Recognition of interleukin-12 receptor subunit beta-1 by a minibinder

The binder covered a surface made mostly of beta strands on a fibronectin type-III domain of human interleukin-12 receptor subunit beta-1, where aromatic side chains lay alongside cysteines and arginines. All structures and binding outcomes described here were predicted by computation, and none was measured.

Target sequence: GPRDLRCYRISSDRYECSWQYEGPTAGVSHFLRCCLSSGRCCYFAAGSATRLQFSDQAGVSVLYTVTLWVESWARNQTEKSPEVTLQLYNS

Starting binder, 90 residues: DRPGRIMKSLGVEEDEEGRRILRIRRSDVESSGLSEAEIERFKMRLALELAERTGIPVWDWKDDEPLEVAIDEDVLEEAIEEALAWVESQ

Co-folded model of the target and the binder:
């Protein structure tokens, strides 16, 4: 399954998450799950990659915290990484 | 047939920038004959299919709120077809 999820701010408004995947890779699609403190969540698709960059609208008003994990989908099976937290700028 | 039926019942709106926003209501999916469990699987799988095709984040449906997406109708129809096929194979 997905392991070692790490997320970093790479520039003023860009972020990168990367992970490792243990197991067979055929037919596996990776998604980054992102949940706000409000409980609202979204998916970012990574496809077969184990790395994903995303942007937030750069702002100076409010930082906010999100919870992130990887979901790796294969046929009838989903595997999840441990959760991490990341601070983003509000846009 | 089932994808086409869902596509026929879509809401269509414009955002402030004039971009076309398609709206999918839970009732549109219910009228296609899916069970409640199948609808929940469809909602989840559709979000994944849309995220893959658009390359942008796709937010979860809230209970009584429609899913709103700014994409081409043919891309949406393909995502619906694949999500229904996945649900039916479960």
């Amino acid at each position: 399954g997905p392991r070692d999820l790490r997320c970093y701010r790479i520039s003023s408004d860009r972020y990168e998450c990367s992970w490792q995947y243990e197991g067979p890779t055929a037919g596996v699609s990776h998604f980054l799950r992102c949940c706000l403190s409000s409980g609202r969540c979204c998916y970012f698709a990574a496809g077969s990659a184990t790395r994903l960059q995303f942007s937030d609208q750069a702002g100076v008003s409010v930082l906010y915290t999100v919870t992130l994990w990887v979901e790796s989908w294969a046929r009838n099976q989903t595997e999840k990484s441990p959760e991490v937290t990341l601070q983003l700028y509000n846009s | 047939d089932r994808p086409g039926r869902i596509m026929k019942s879509l809401g269509v709106e414009e955002d402030e920038e004039g971009r076309r926003i398609l709206r999918i209501r839970r009732s549109d999916v219910e009228s296609s004959g899916l069970s409640e469990a199948e609808i929940e699987r469809f909602k989840m799988r559709l979000a994944l299919e849309l995220a893959e095709r658009t390359g942008i984040p796709v937010w979860d449906w809230k209970d009584d709120e429609p899913l709103e997406v700014a994409i081409d109708e043919d891309v949406l129809e393909e995502a619906i077809e694949e999500a229904l096929a996945w649900v039916e194979s479960q």

The binder's third helix lay against target Phe31, Tyr43 and Trp73. The following loop ran along the target strand bearing Cys41 and Tyr43, and the fourth helix also reached target Trp73. Each design was made from, and compared with, the best one so far, called the baseline.

Design 1. The mutation W59F replaced a binder loop tryptophan that rested on target Leu36, Arg40, Cys41 and Cys42. Predicted binding moved sharply downward. No reliable placement of the binder emerged, but the smaller ring may have covered too little of this patch. The starting design remained the baseline.

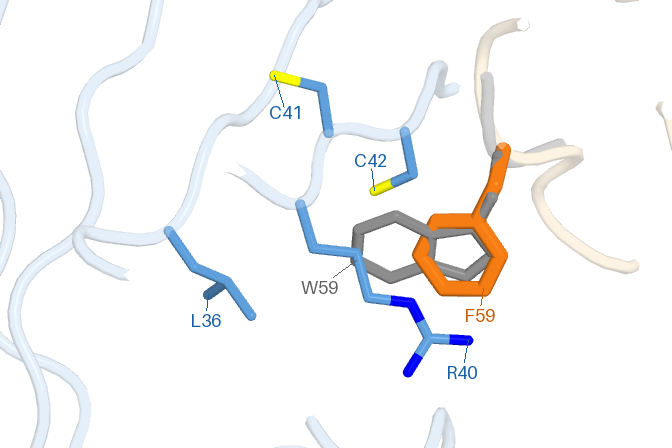
W59F with target Leu36, Arg40, Cys41 and Cys42, showing the old side chain in gray, the new in orange and target residues in blue. Only one of the repeated predictions is pictured each time, with dashes for its possible hydrogen bonds; a bond that most other predictions lack is treated as absent in the text.

Design 2. M44I changed a methionine in the binder's third helix that contacted target Trp73. With this mutation, the complex was expected to be more stable. Isoleucine met the same ring and, being less flexible, perhaps lost less freedom on binding. The mutation was carried forward.

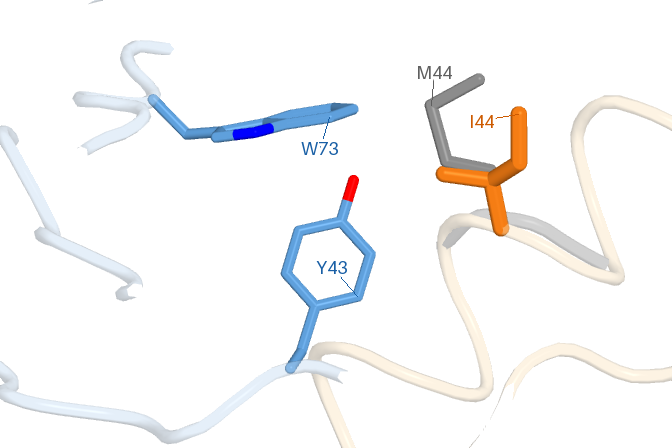
M44I beside target Tyr43 and Trp73.

Design 3. D60Y replaced a binder loop aspartate that formed a salt bridge with target Arg33 and met target Cys41 through both packing and a backbone hydrogen bond. The binder's modelled hold loosened greatly, and the mutation was dropped. The complex could not be modelled with confidence, plausibly because a bulky, neutral ring could not replace the charge paired with the arginine.

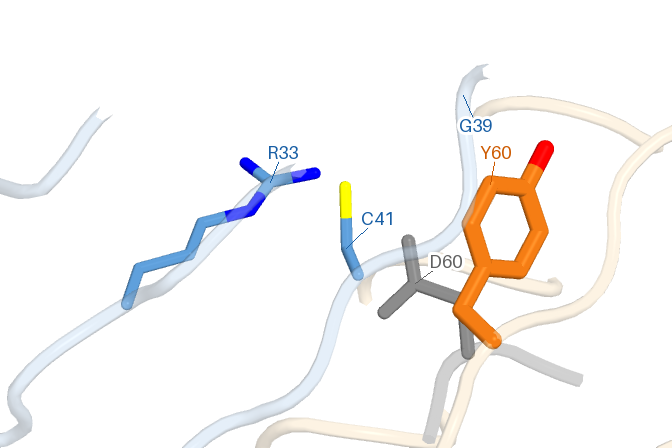
D60Y with target Arg33, Gly39 and Cys41.

Design 4. W59F was tried on the baseline containing Ile44, again removing the indole that lay on target Leu36, Arg40, Cys41 and Cys42. Predicted binding went down, so tryptophan stayed. This time the binder could be placed: phenylalanine kept three of those partners and reached target Gly59, but lost Leu36. The larger ring system was probably needed to span the patch.

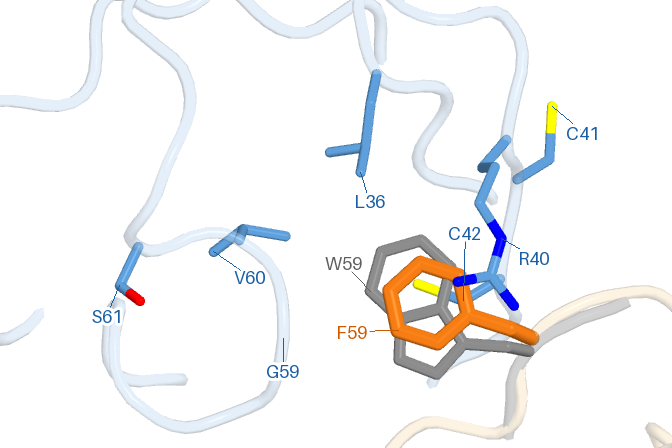
W59F among target Leu36, Arg40, Cys41, Cys42 and Gly59.

Design 5. L48I+V58L altered binder Leu48, nestled against target Phe31, Tyr43 and Trp73, and binder Val58, whose backbone hydrogen-bonded to that of Tyr43. The complex was predicted to be far less stable, and both mutations were discarded. No dependable arrangement was found. Moving a side-chain branch may have spoiled the fit, but neither mutation could be singled out.

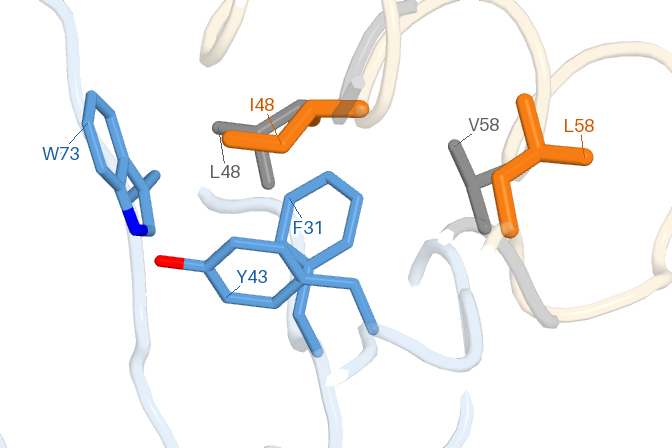
L48I+V58L laid onto the earlier design's pose, with target Phe31, Tyr43 and Trp73.

Design 6. A47Q+I56E changed a helix alanine and a loop isoleucine of the binder, each only grazing target Tyr43. The computed hold on the target tightened. Binder Gln47 now lay against Tyr43, Glu56 still only brushed it, and binder Lys62 gained contact with target Arg40. Glutamine's longer reach may have helped, as may added negative charge facing an arginine-bearing surface, but their shares were not separated. Both entered the baseline.

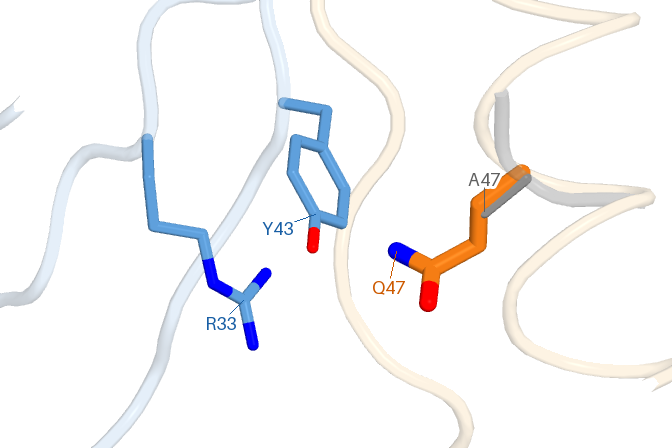
A47Q with target Arg33 and Tyr43.

Design 7. A51S+W59H replaced binder Ala51, in light contact with target Tyr43 and Ala45, and binder Trp59, on the patch around target Leu36 and Cys42. Predicted binding fell steeply, and the pair was set aside. The binder's position was uncertain. A small, polar histidine probably covered the patch poorly, in keeping with the phenylalanine results, although serine may have contributed.

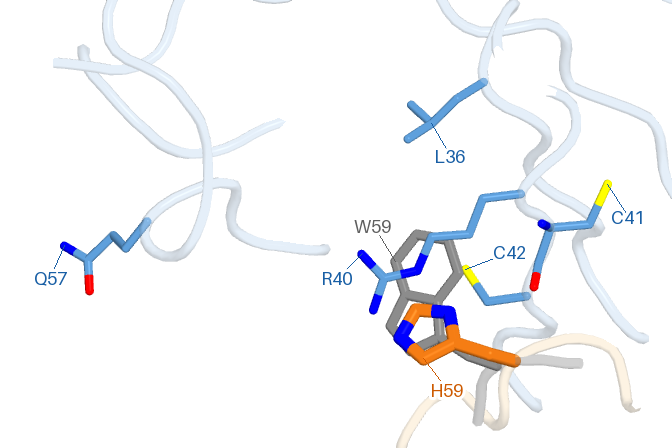
W59H among target Leu36, Arg40, Cys41, Cys42 and Gln57.

Design 8. E13Y replaced a glutamate in the binder's first strand that had no persistent contact with the target. The complex was expected to be about as stable as before. Tyrosine found no partner either, presumably lying too far from the interface, and the baseline stood.

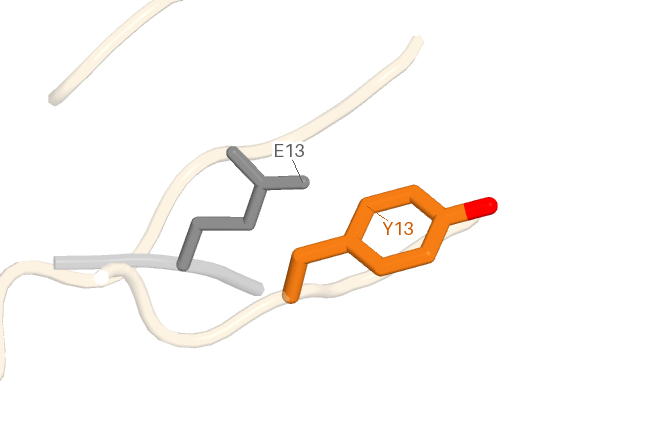
E13Y, with no target residue near enough to draw.

Design 9. L48I+E56D changed binder Leu48, against target Phe31, Tyr43 and Trp73, and binder Glu56, at the fringe of Tyr43. The modelled hold loosened markedly, and neither mutation was kept. Both new residues retained the old partners, so the contacts did not explain the loss. Its recurrence with L48I suggested that beta branching suited this helix position poorly, although that mutation was never tested alone.

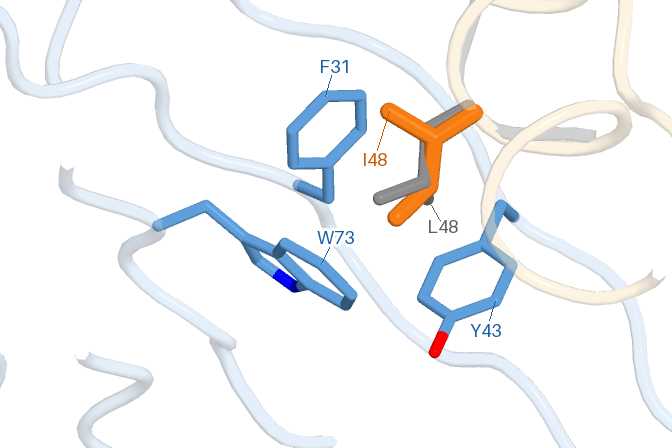
L48I against target Phe31, Tyr43 and Trp73.

Design 10. V58R+K62G replaced binder Val58, backbone-bonded to target Tyr43, and binder Lys62, which touched the like-charged target Arg40. Predicted binding showed no clear movement, leaving the baseline in place. Arginine preserved the backbone bond, while glycine made no lasting contact. Binder Gln47 lost its packing with target Tyr43, as did binder Pro57 with target Cys42. Relief of charge repulsion may have offset these losses.

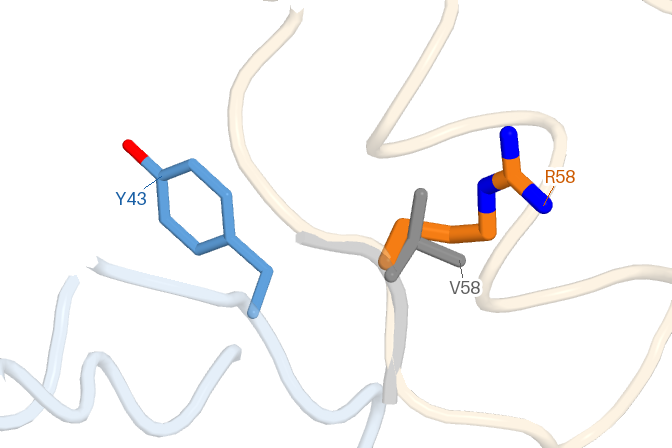
V58R beside target Tyr43.

Design 11. G11E added a side chain at a position in the binder's first strand that did not engage the target. The computed stability of the complex stayed about the same. Glutamate also remained out of contact, which probably accounted for the result, and it was not adopted.

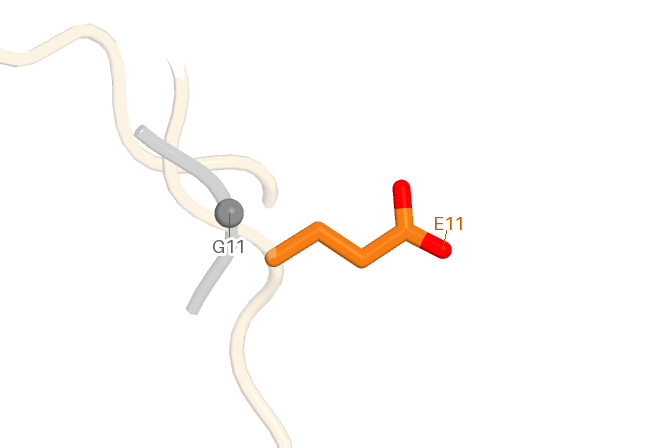
G11E, with no target residue within drawing range.

Design 12. K62D reversed the charge of the binder lysine lying against target Arg40. The predicted hold tightened, and this design became the baseline. Asp62 itself had no regular partner, but binder Glu65 formed a salt bridge with Arg40, and binder Ile44 gained contact with target Tyr43. The benefit was probably indirect: replacing a repelling charge let a nearby acid pair with the arginine.

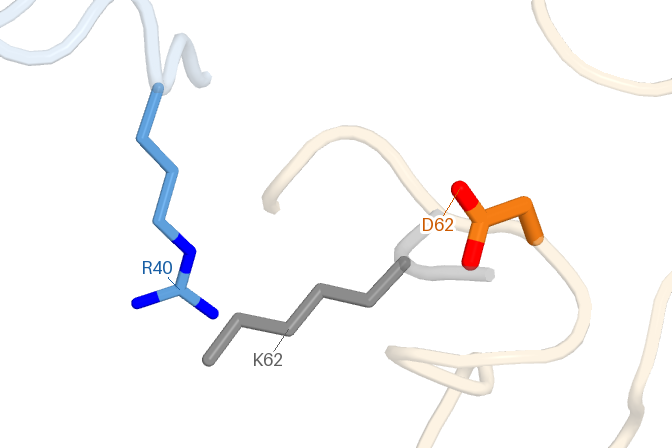
K62D near target Arg40.

Design 13. Q47Y+V58W placed aromatic rings at two binder positions that met target Tyr43, Gln47 by packing and Val58 through its backbone. The complex was expected to be much less stable, and the pair was rejected. No trustworthy model of the complex resulted. Crowding around Tyr43 was a possible cause, with either ring or both responsible.

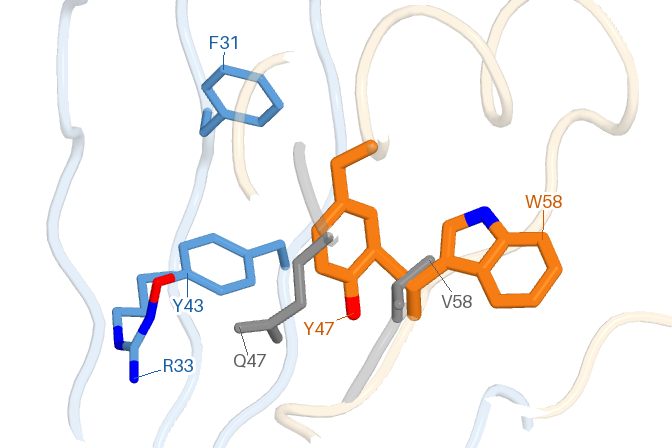
Q47Y+V58W with target Phe31, Arg33 and Tyr43.

Design 14. Q47D+A51G shortened binder Gln47, which leaned on target Tyr43, and binder Ala51, which skimmed target Tyr43 and Ala45. Computed binding dropped far below the baseline, which was retained. Asp47 scarcely reached Tyr43, and Gly51 only grazed Ala45. Binder Glu52 lost its packing with Ala45, and binder Gln90 its hydrogen bond to the backbone of target Arg75. Thinner packing and a less stable helix were both plausible, since aspartate and glycine are poor helix formers.

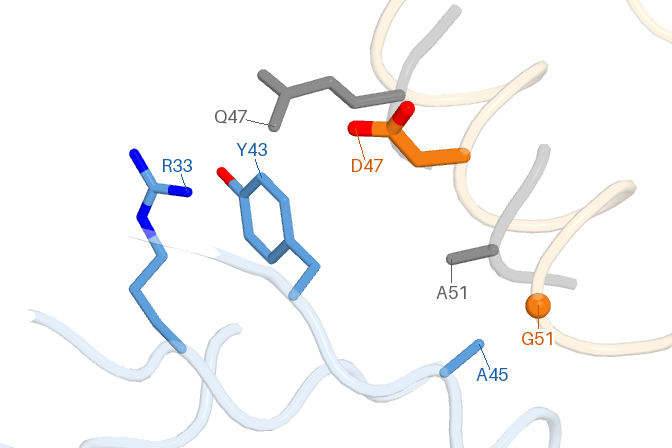
Q47D+A51G with target Arg33, Tyr43 and Ala45.

Design 15. D60L exchanged the binder aspartate that engaged target Arg33 and Cys41 for a nonpolar residue of similar shape. The modelled hold became far looser, so aspartate stayed. The binder could not be placed reliably. Because leucine and tyrosine fared alike despite their different sizes, the missing salt bridge was the likeliest common cause.

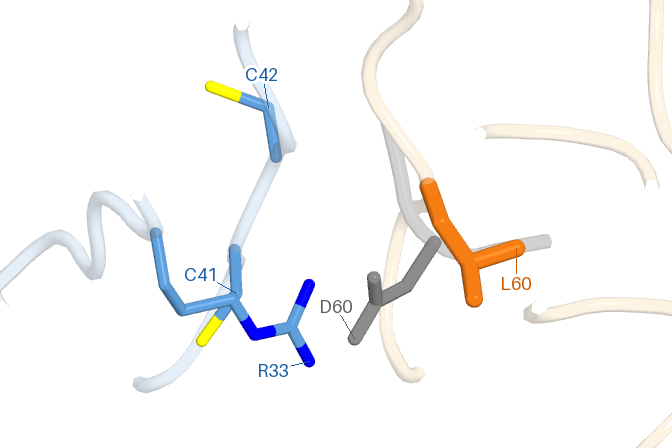
D60L laid onto the earlier design's pose, with target Arg33, Cys41 and Cys42.

Design 16. E52P replaced a glutamate in the binder's third helix that hydrogen-bonded to target Ser29 and touched target Phe31 and Ala45. Predicted binding stayed roughly level, and the baseline was kept. Proline retained only Ala45, against which binder Ala51 now also settled. Binder Ile44 lost target Tyr43, and binder Gln90 lost its bond to target Arg75. The new packing may have compensated, but the contacts did not fully explain this tolerance of a residue that usually disrupts helices.

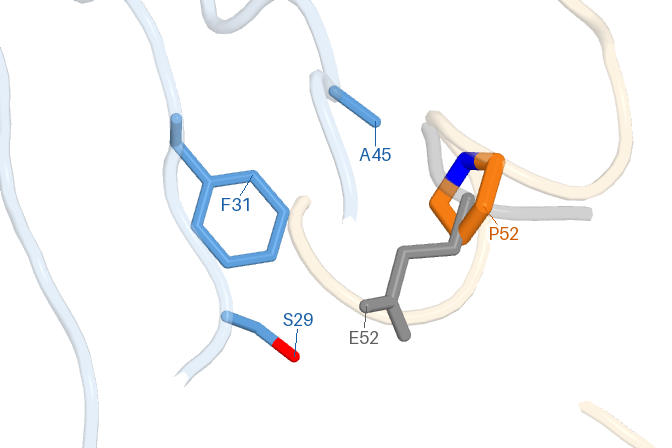
E52P with target Ser29, Phe31 and Ala45.

Design 17. P57R changed a binder loop proline seated on target Cys42 and Phe44. The complex was predicted to be about equally stable, and the mutation was not taken forward. Arginine kept both contacts and added a hydrogen bond to the backbone of target Ser55, while binder Ile44 parted from target Tyr43. That loss, or greater loop flexibility, may have cancelled the gain.

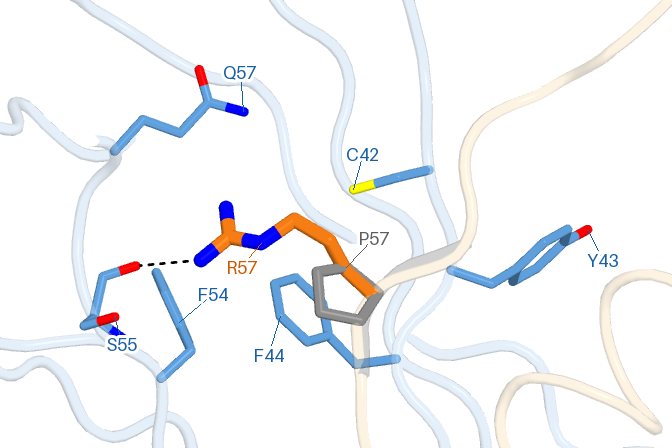
P57R among target Cys42, Tyr43, Phe44 and Ser55.

Design 18. V58F replaced the binder valine paired by its backbone with target Tyr43. The computed hold loosened severely, and valine stayed. The backbone bond survived, but binder Ile44 lost Tyr43 and binder Glu65 lost its salt bridge with target Arg40. Since flexible arginine had been tolerated here alongside K62G, a rigid ring, more than size alone, may have shifted the interface.

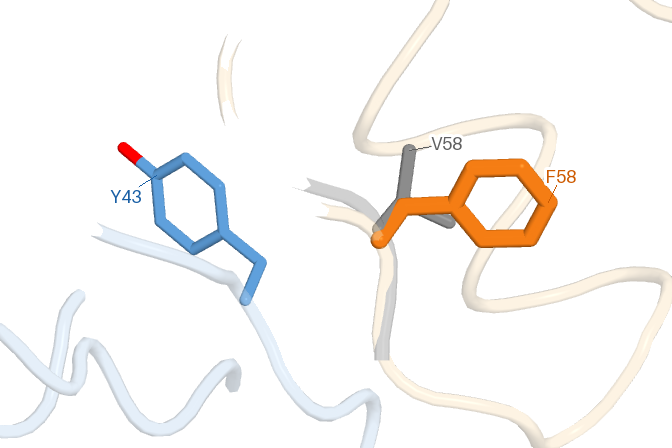
V58F beside target Tyr43.

The best design overall was design 12, which carried M44I+A47Q+I56E+K62D. It was predicted to bind far better than the starting binder, and its interface was modelled with confidence.

Final sequence: DRPGRIMKSLGVEEDEEGRRILRIRRSDVESSGLSEAEIERFKIRLQLELAERTGEPVWDWDDDEPLEVAIDEDVLEEAIEEALAWVESQ

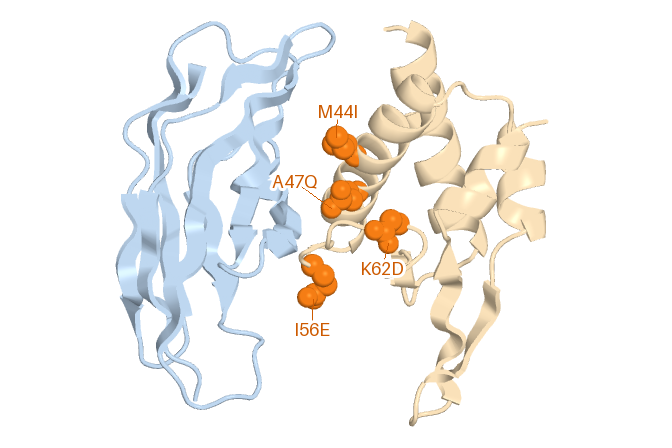
The whole final complex, with the target pale blue, the binder pale orange and side chains that differ from the start as orange spheres.

Against this target, the predictions favored a helix packed on the aromatic cluster and a loop paired with the target's strand. On the binder's helix, they favored hydrophobic Ile44 against target Tyr43 and Trp73, and Leu48 against both of these and Phe31. Binder Gln47, introduced together with Glu56, added packing on Tyr43. Binder Trp86 and Gln90 met target Trp73 and Arg75, respectively, but were never varied.

In the binder's loop, the predictions favored compact Val58 for backbone pairing with target Tyr43, the broad indole of Trp59 across target Leu36, Arg40, Cys41 and Cys42, and acidic Asp60 opposite target Arg33. Near target Arg40 they preferred negative charge, supplied by binder Asp62 and Glu65. Binder positions 11, 13, 52 and 57 accepted the mutations tried without clear gain. The predictions argued against smaller rings at binder position 59, uncharged residues at 60 and aromatic residues at 58. On the weaker evidence of paired mutations, they also disfavored isoleucine at 48, aspartate or tyrosine at 47, and serine or glycine in place of Ala51.